Replacements in an antibody Fv directed at the HscB J domain

The target was the J domain of the co-chaperone HscB from Xenorhabdus nematophila.

Target sequence (residues cited without a prefix): DYFTLFGLPARYALDRELLATRYQELQRQFHPDRFANQPEREKTLALQQATTINTGYQTLKHPLKRAEYMLSQ

Starting Fv (heavy chain H: and light chain L:, each numbered sequentially): VH: QVQLVQSGAEVKKPGASVKVSCKAFGYTRTYPFAHWVRQAPGQGLEWVGWIFTVTGMTRYAQKFQGRVTMTRDTSISTAYMELSRLRSDDTAVYYCARTSLGTRLILASWGQGTMVTVSS VL: DIQMTQSPSSVSASVGDRVTIACQASQYINNYLNWYQQRPGKAPQLLIYAASKLQSGVPSRFSGSGSGTDFTLTINSLQPEDFATYYCQQDYGSAYTFGGGTKLEIK

All structures and outcomes below were computational predictions, and none was tested experimentally.

1. The first candidate introduced H:F52Y and H:L101I into the starting Fv, the initial template. H:F52 in CDR-H2 lay against L5, L26 and F30, and H:L101 in CDR-H3 against F6, R22 and L26. The pair was predicted to weaken binding and was not kept. H:Y52 hydrogen-bonded to the L5 backbone, but neither new residue reached L26, and the backbone bonds from H:G102 and H:T103 to E25 disappeared. The added polar contact apparently did not offset these losses.

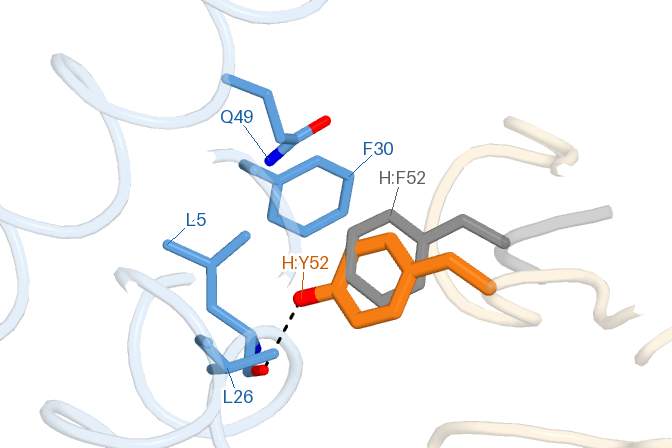
H:F52Y beside L5, L26, F30 and Q49, with the old side chain gray, the new one orange and target residues blue. Only one of the repeated predictions is pictured each time, with dashes for its possible hydrogen bonds; a bond that most other predictions lack is treated as absent in the text.

2. H:F52S was combined with L:D91Y and L:S94T in CDR-L3. H:F52 had covered L5, L26 and F30, the L:D91 backbone had bonded to R28, and L:S94 had engaged R34 and F35. This candidate was predicted to bind far more weakly and was discarded. It could not be placed reliably on the target, so its contacts were unknown, although removing a ring from a hydrophobic patch was a plausible cost.

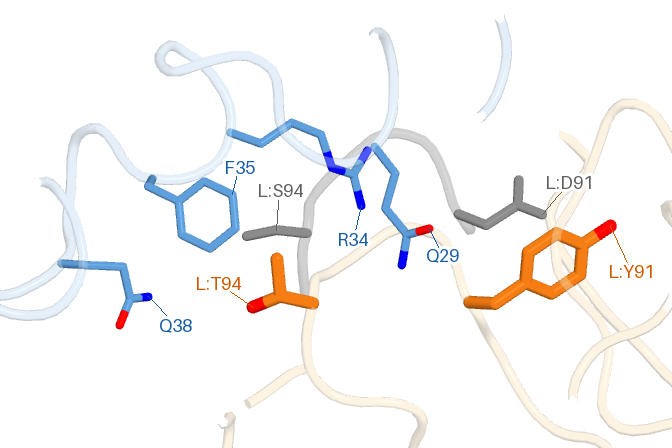
L:S94T and L:D91Y with target Q29, R34, F35 and Q38.

3. L:Y32V replaced a CDR-L1 ring resting on R28, and L:S94Q lengthened a side chain touching R34 and F35. Predicted binding was essentially unchanged, and the template stayed. L:V32 only grazed R28, while L:Q94 formed hydrogen bonds with N37. Gains and losses may have cancelled.

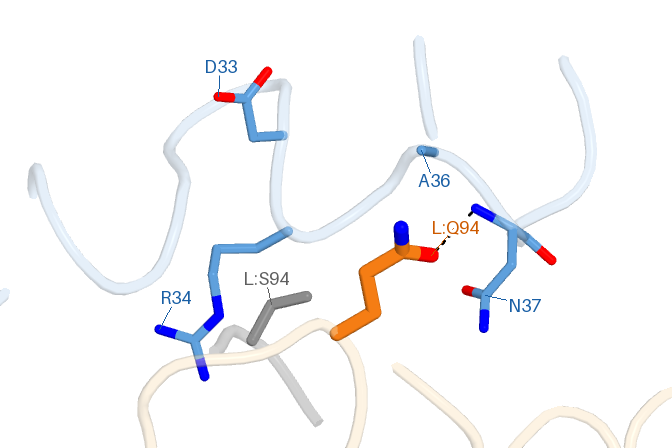
L:S94Q near target R34, A36 and N37, with the old binder superposed on the new pose.

4. H:R104H and L:Y92N altered residues that bonded through their backbones to E25 and R34, respectively. The candidate was predicted to bind more tightly and became the template. Both bonds persisted, and H:R29 gained a contact with P9 elsewhere. These small differences did not explain the improvement or show which replacement produced it.

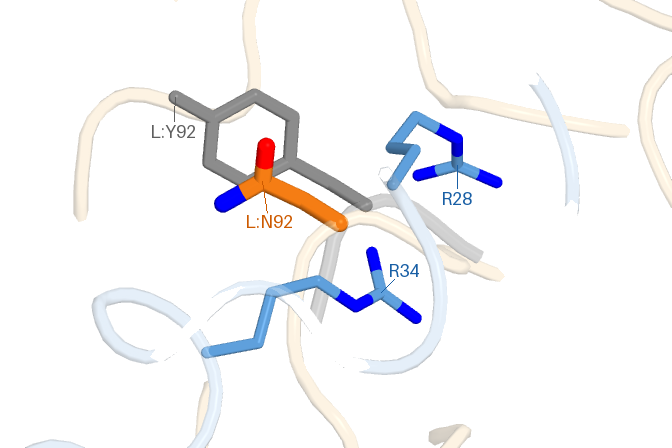
L:Y92N with target R28 and R34.

5. The next candidate carried H:R29L, H:M57R and H:L101I. H:R29 in CDR-H1 had touched G7 and P9 and bonded to the L8 backbone, H:M57 in CDR-H2 had sat among F30, F35, L45, A46 and Q49, and H:L101 had met R22 and L26. Predicted binding fell sharply, and the template was retained. No dependable arrangement of the complex emerged. Placing a charge in the largely nonpolar pocket around H:M57 was one likely penalty.

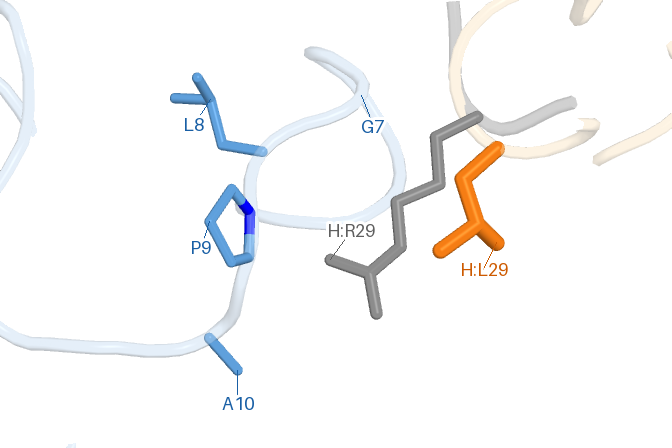
H:R29L near target G7, L8, P9 and A10, with the variant superposed on the earlier design's pose.

6. H:M57Y put a ring into that same pocket, while H:L105R replaced a CDR-H3 leucine lying against E25 and Q29. Together they were predicted to weaken binding, and neither was kept. H:Y57 retained most of the pocket contacts but lost F35, and H:R105 left its former partners to lie near R34. Repulsion between these arginines and a poorer pocket fit could each have contributed.

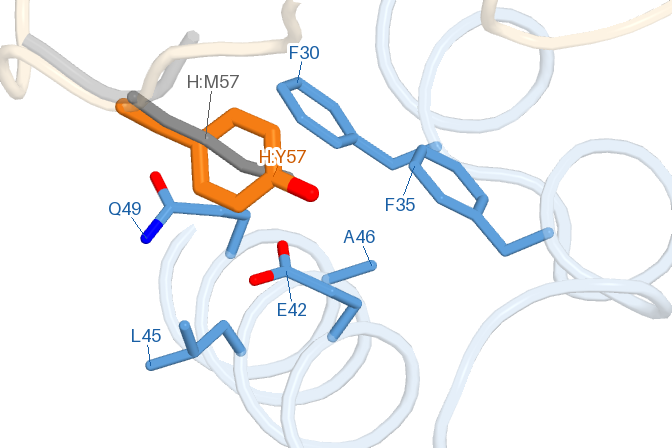
H:M57Y among target F30, F35, L45, A46 and Q49.

7. H:R59L in CDR-H2 was made with H:T103N and the reversion H:H104R. H:R59 had touched Q38, and the other two residues had made backbone bonds to E25. The set was predicted to strengthen binding and gave the new template. H:L59 contacted F35, Q38 and E42, the E25 bonds remained, and L:S94 gained a backbone bond with R34. Leucine probably suited the F35 ring better than arginine did, although its effect was not isolated.

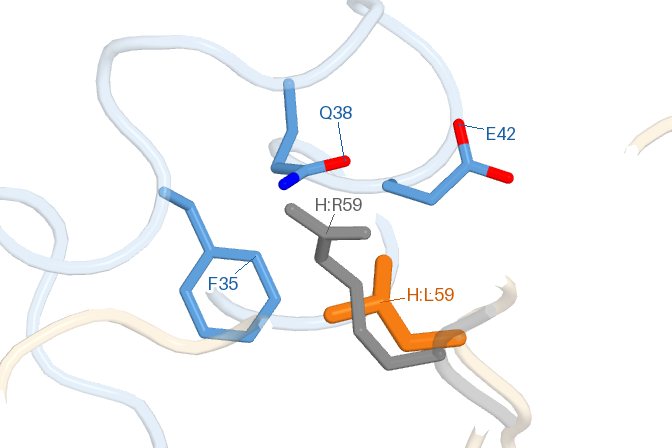
H:R59L with target F35, Q38 and E42.

8. H:L59R and L:N92Y restored two starting residues. H:L59 had lain against F35, Q38 and E42, and the L:N92 backbone had bonded to R34. Much weaker binding was predicted, so the template stood. H:R59 reached only Q38, and although L:Y92 kept its bond, L:S94 lost its backbone-to-backbone bond with R34. Together with candidates 4 and 7, this supported H:L59, L:N92 or both as useful residues.

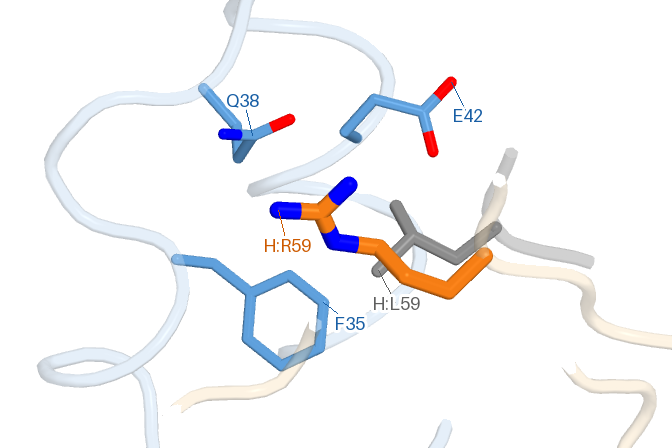
H:L59R with target F35, Q38 and E42.

9. H:L101E and L:S94D introduced two acidic side chains. H:L101 had covered F6, R22 and L26, while L:S94 had bonded to the R34 backbone and touched F35. The candidate was predicted to bind far more weakly and was dropped. H:E101 merely brushed R22, and L:D94 lost the serine's hydrogen bonds and its F35 contact. A new salt bridge between L:D91 and R28 apparently could not compensate for the uncovered hydrophobic surface and missing bonds.

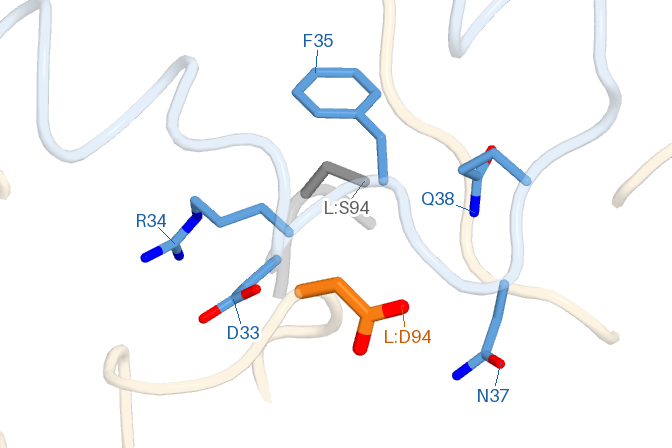
L:S94D near target D33, R34, F35 and N37.

10. H:T30D and H:Y31I in CDR-H1 accompanied H:L101I. H:T30 had only skimmed G7 and R22, H:Y31 had no persistent partner on the target, and H:L101 had met F6, R22 and L26. The replacements were predicted to weaken binding and were set aside. Neither new CDR-H1 residue engaged the target, and H:I101 kept only R22. As in candidate 1, isoleucine, which branches closer to the backbone, seemed unable to match the reach of leucine.

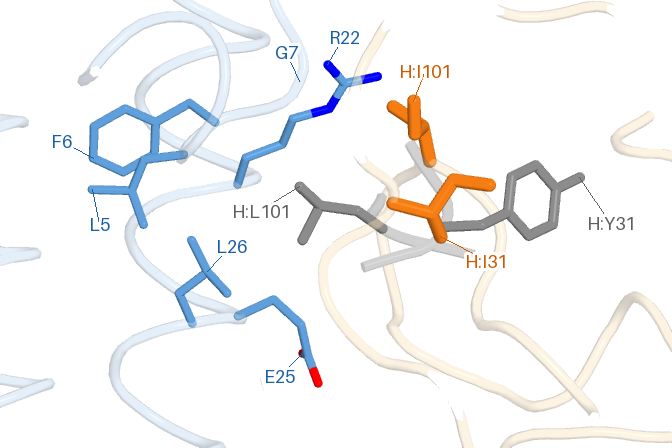
H:L101I and H:Y31I with target F6, G7, R22 and L26.

11. H:M57L changed the residue enclosed by F30, F35, L45, A46 and Q49, and L:G93L added a side chain where the backbone bonded to R34. This candidate was predicted to bind more weakly and was not adopted. H:L57 preserved the pocket contacts, but L:L93 lost the R34 bond and H:G102 lost its bond to E25. Glycine may have allowed a loop shape that leucine disfavored, though a cost from H:L57 could not be excluded.

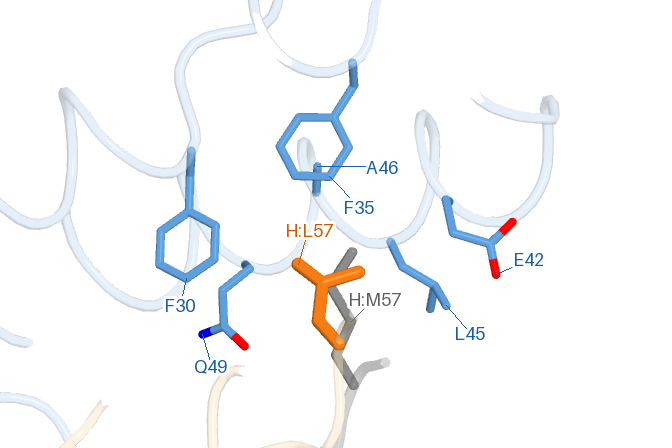
H:M57L among target F30, F35, L45, A46 and Q49.

12. H:M57I, at the same pocket, was paired with H:R104K, at a backbone contact with E25. Tighter binding was predicted, and both entered the template. H:I57 touched F30, F35, L45 and Q49, and H:K104 kept the E25 bond. Nearby, H:F52 reached Q49, H:L59 reached R34 and the H:Y60 backbone bonded to Q38, while H:V54 left T4 and L5. The less flexible isoleucine may have reseated CDR-H2 favorably. However, the same neighboring gains had appeared in candidate 11, so they were not a sufficient explanation, and the lysine may also have mattered.

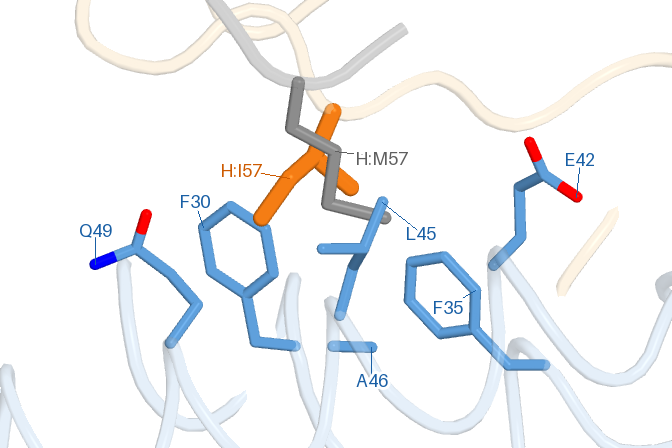
H:M57I among target F30, F35, L45, A46 and Q49.

13. H:F33I, H:L59R and L:Y32G were introduced together. H:F33 in CDR-H1 had rested on L26, Q29 and F30, H:L59 on R34, F35 and Q38, and L:Y32 on R28. The combination was predicted to weaken binding greatly and was rejected. H:I33 retained only Q29, and L:G32 made no lasting contact. H:R59 bonded to the Q29 backbone but brought its charge close to R34. The loss of aromatic packing probably compounded this repulsion.

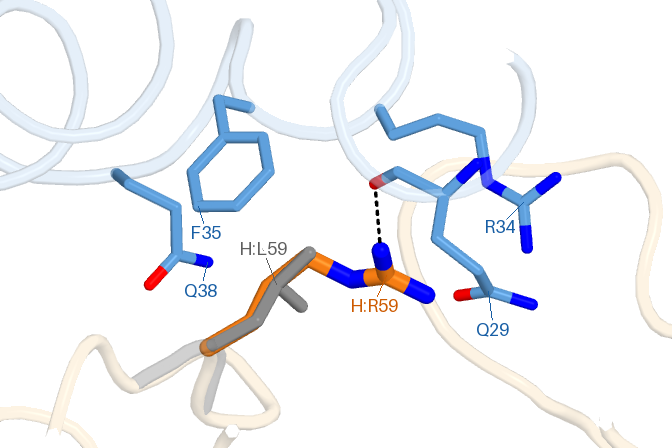
H:L59R with target Q29, R34, F35 and Q38.

14. This candidate contained H:W50Y, H:S100R and L:S94Q. H:W50 in CDR-H2 had lain against F30 and F35, H:S100 had lightly touched E25, and L:S94 had contacted R34. It was predicted to bind more weakly, leaving the template unchanged. H:Y50 exchanged the aromatic contacts for hydrogen bonds to Q29, H:R100 formed no salt bridge with E25, and L:Q94 bonded to N37. Because L:S94Q had been tolerated in candidate 3, loss of the broad tryptophan ring was a likelier cause.

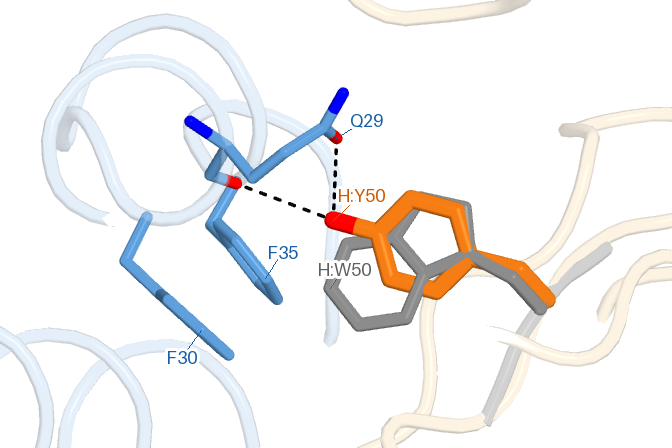
H:W50Y with target Q29, F30 and F35.

15. L:Y32D replaced the ring against R28, and L:N92Y replaced a residue now only marginally touching R28 and R34. The pair was predicted to weaken binding and was not carried forward. L:D32 formed a salt bridge with R28 and L:Y92 made a backbone bond to R34, while L:D91 lost its own bond to R34. The salt bridge may not have repaid the cost of shedding water. Alternatively, L:Y92 was unfavorable, consistent with candidates 4 and 8.

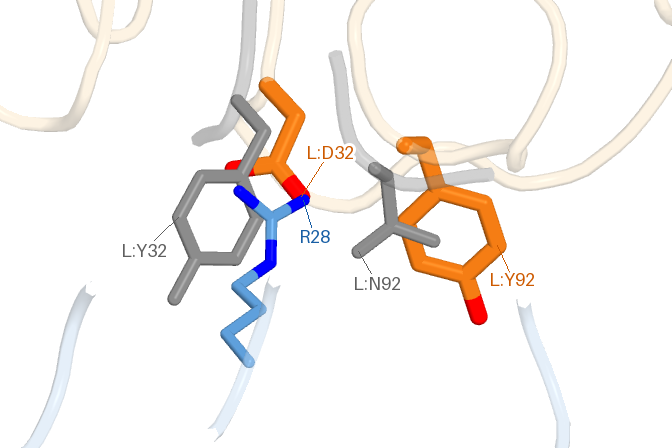
L:N92Y and L:Y32D with target R28.

16. H:Y31F changed a residue with no stable target contact, and H:I57L changed the one touching F30, F35, L45 and Q49. The candidate was predicted to bind much more weakly and was discarded. H:F31 remained off the target, H:L57 traded Q49 for E42 and A46, and H:G102 and H:N103 lost their backbone bonds to E25. Since H:G102 had also let go in candidate 11, H:L57 may have shifted the Fv on the target, although an indirect effect of H:Y31F remained possible.

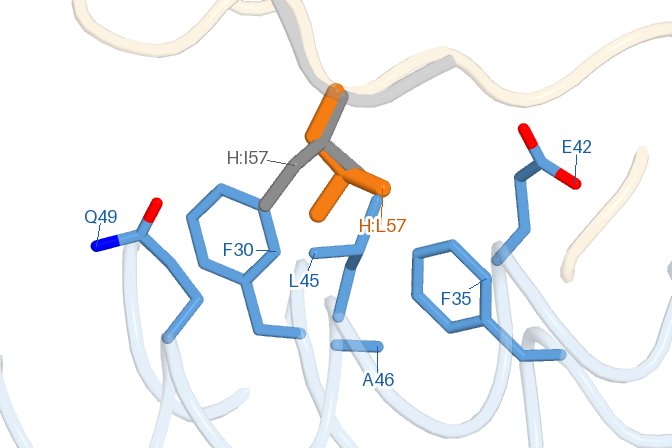
H:I57L among target F30, F35, E42, L45, A46 and Q49.

The best design overall was candidate 12, which was predicted to bind far more tightly than the starting Fv and had a confidently modelled interface. It carried H:M57I, H:R59L, H:T103N, H:R104K and L:Y92N.

Final Fv: VH: QVQLVQSGAEVKKPGASVKVSCKAFGYTRTYPFAHWVRQAPGQGLEWVGWIFTVTGITLYAQKFQGRVTMTRDTSISTAYMELSRLRSDDTAVYYCARTSLGNKLILASWGQGTMVTVSS VL: DIQMTQSPSSVSASVGDRVTIACQASQYINNYLNWYQQRPGKAPQLLIYAASKLQSGVPSRFSGSGSGTDFTLTINSLQPEDFATYYCQQDNGSAYTFGGGTKLEIK

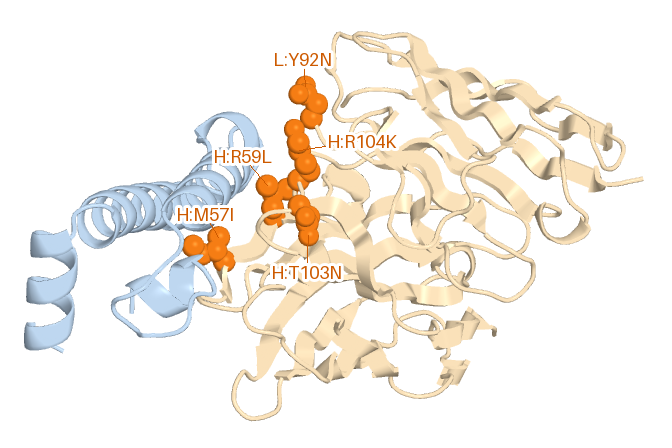
The final complex, with the target pale blue, the binder pale orange and side chains that differ from the start as orange spheres.

The predictions favored a hydrophobic heavy-chain core, with aromatic H:F33, H:W50 and H:F52 surrounding F30, isoleucine at H:57 between F30, F35 and L45, leucine at H:59 beside F35, and leucine at H:101 reaching F6 and L26. Around this core, polar recognition relied largely on the binder's backbone. H:G102, H:N103 and H:K104 held E25, while L:D91 and L:G93 held R34, and L:D91 also paired with R28. Designs with asparagine at L:92 fared better than those with tyrosine, and H:104 accepted several side chains.

The predictions disfavored candidates that shrank the core rings or made them more polar, put charge at H:57 or H:101, placed arginine near R34 through H:59 or H:105, or added bulk at L:93. New hydrogen bonds and salt bridges generally did not make up for lost packing, and leucine and isoleucine did not appear interchangeable at H:57 or H:101. Because every candidate combined replacements, these preferences for individual positions remained inferences.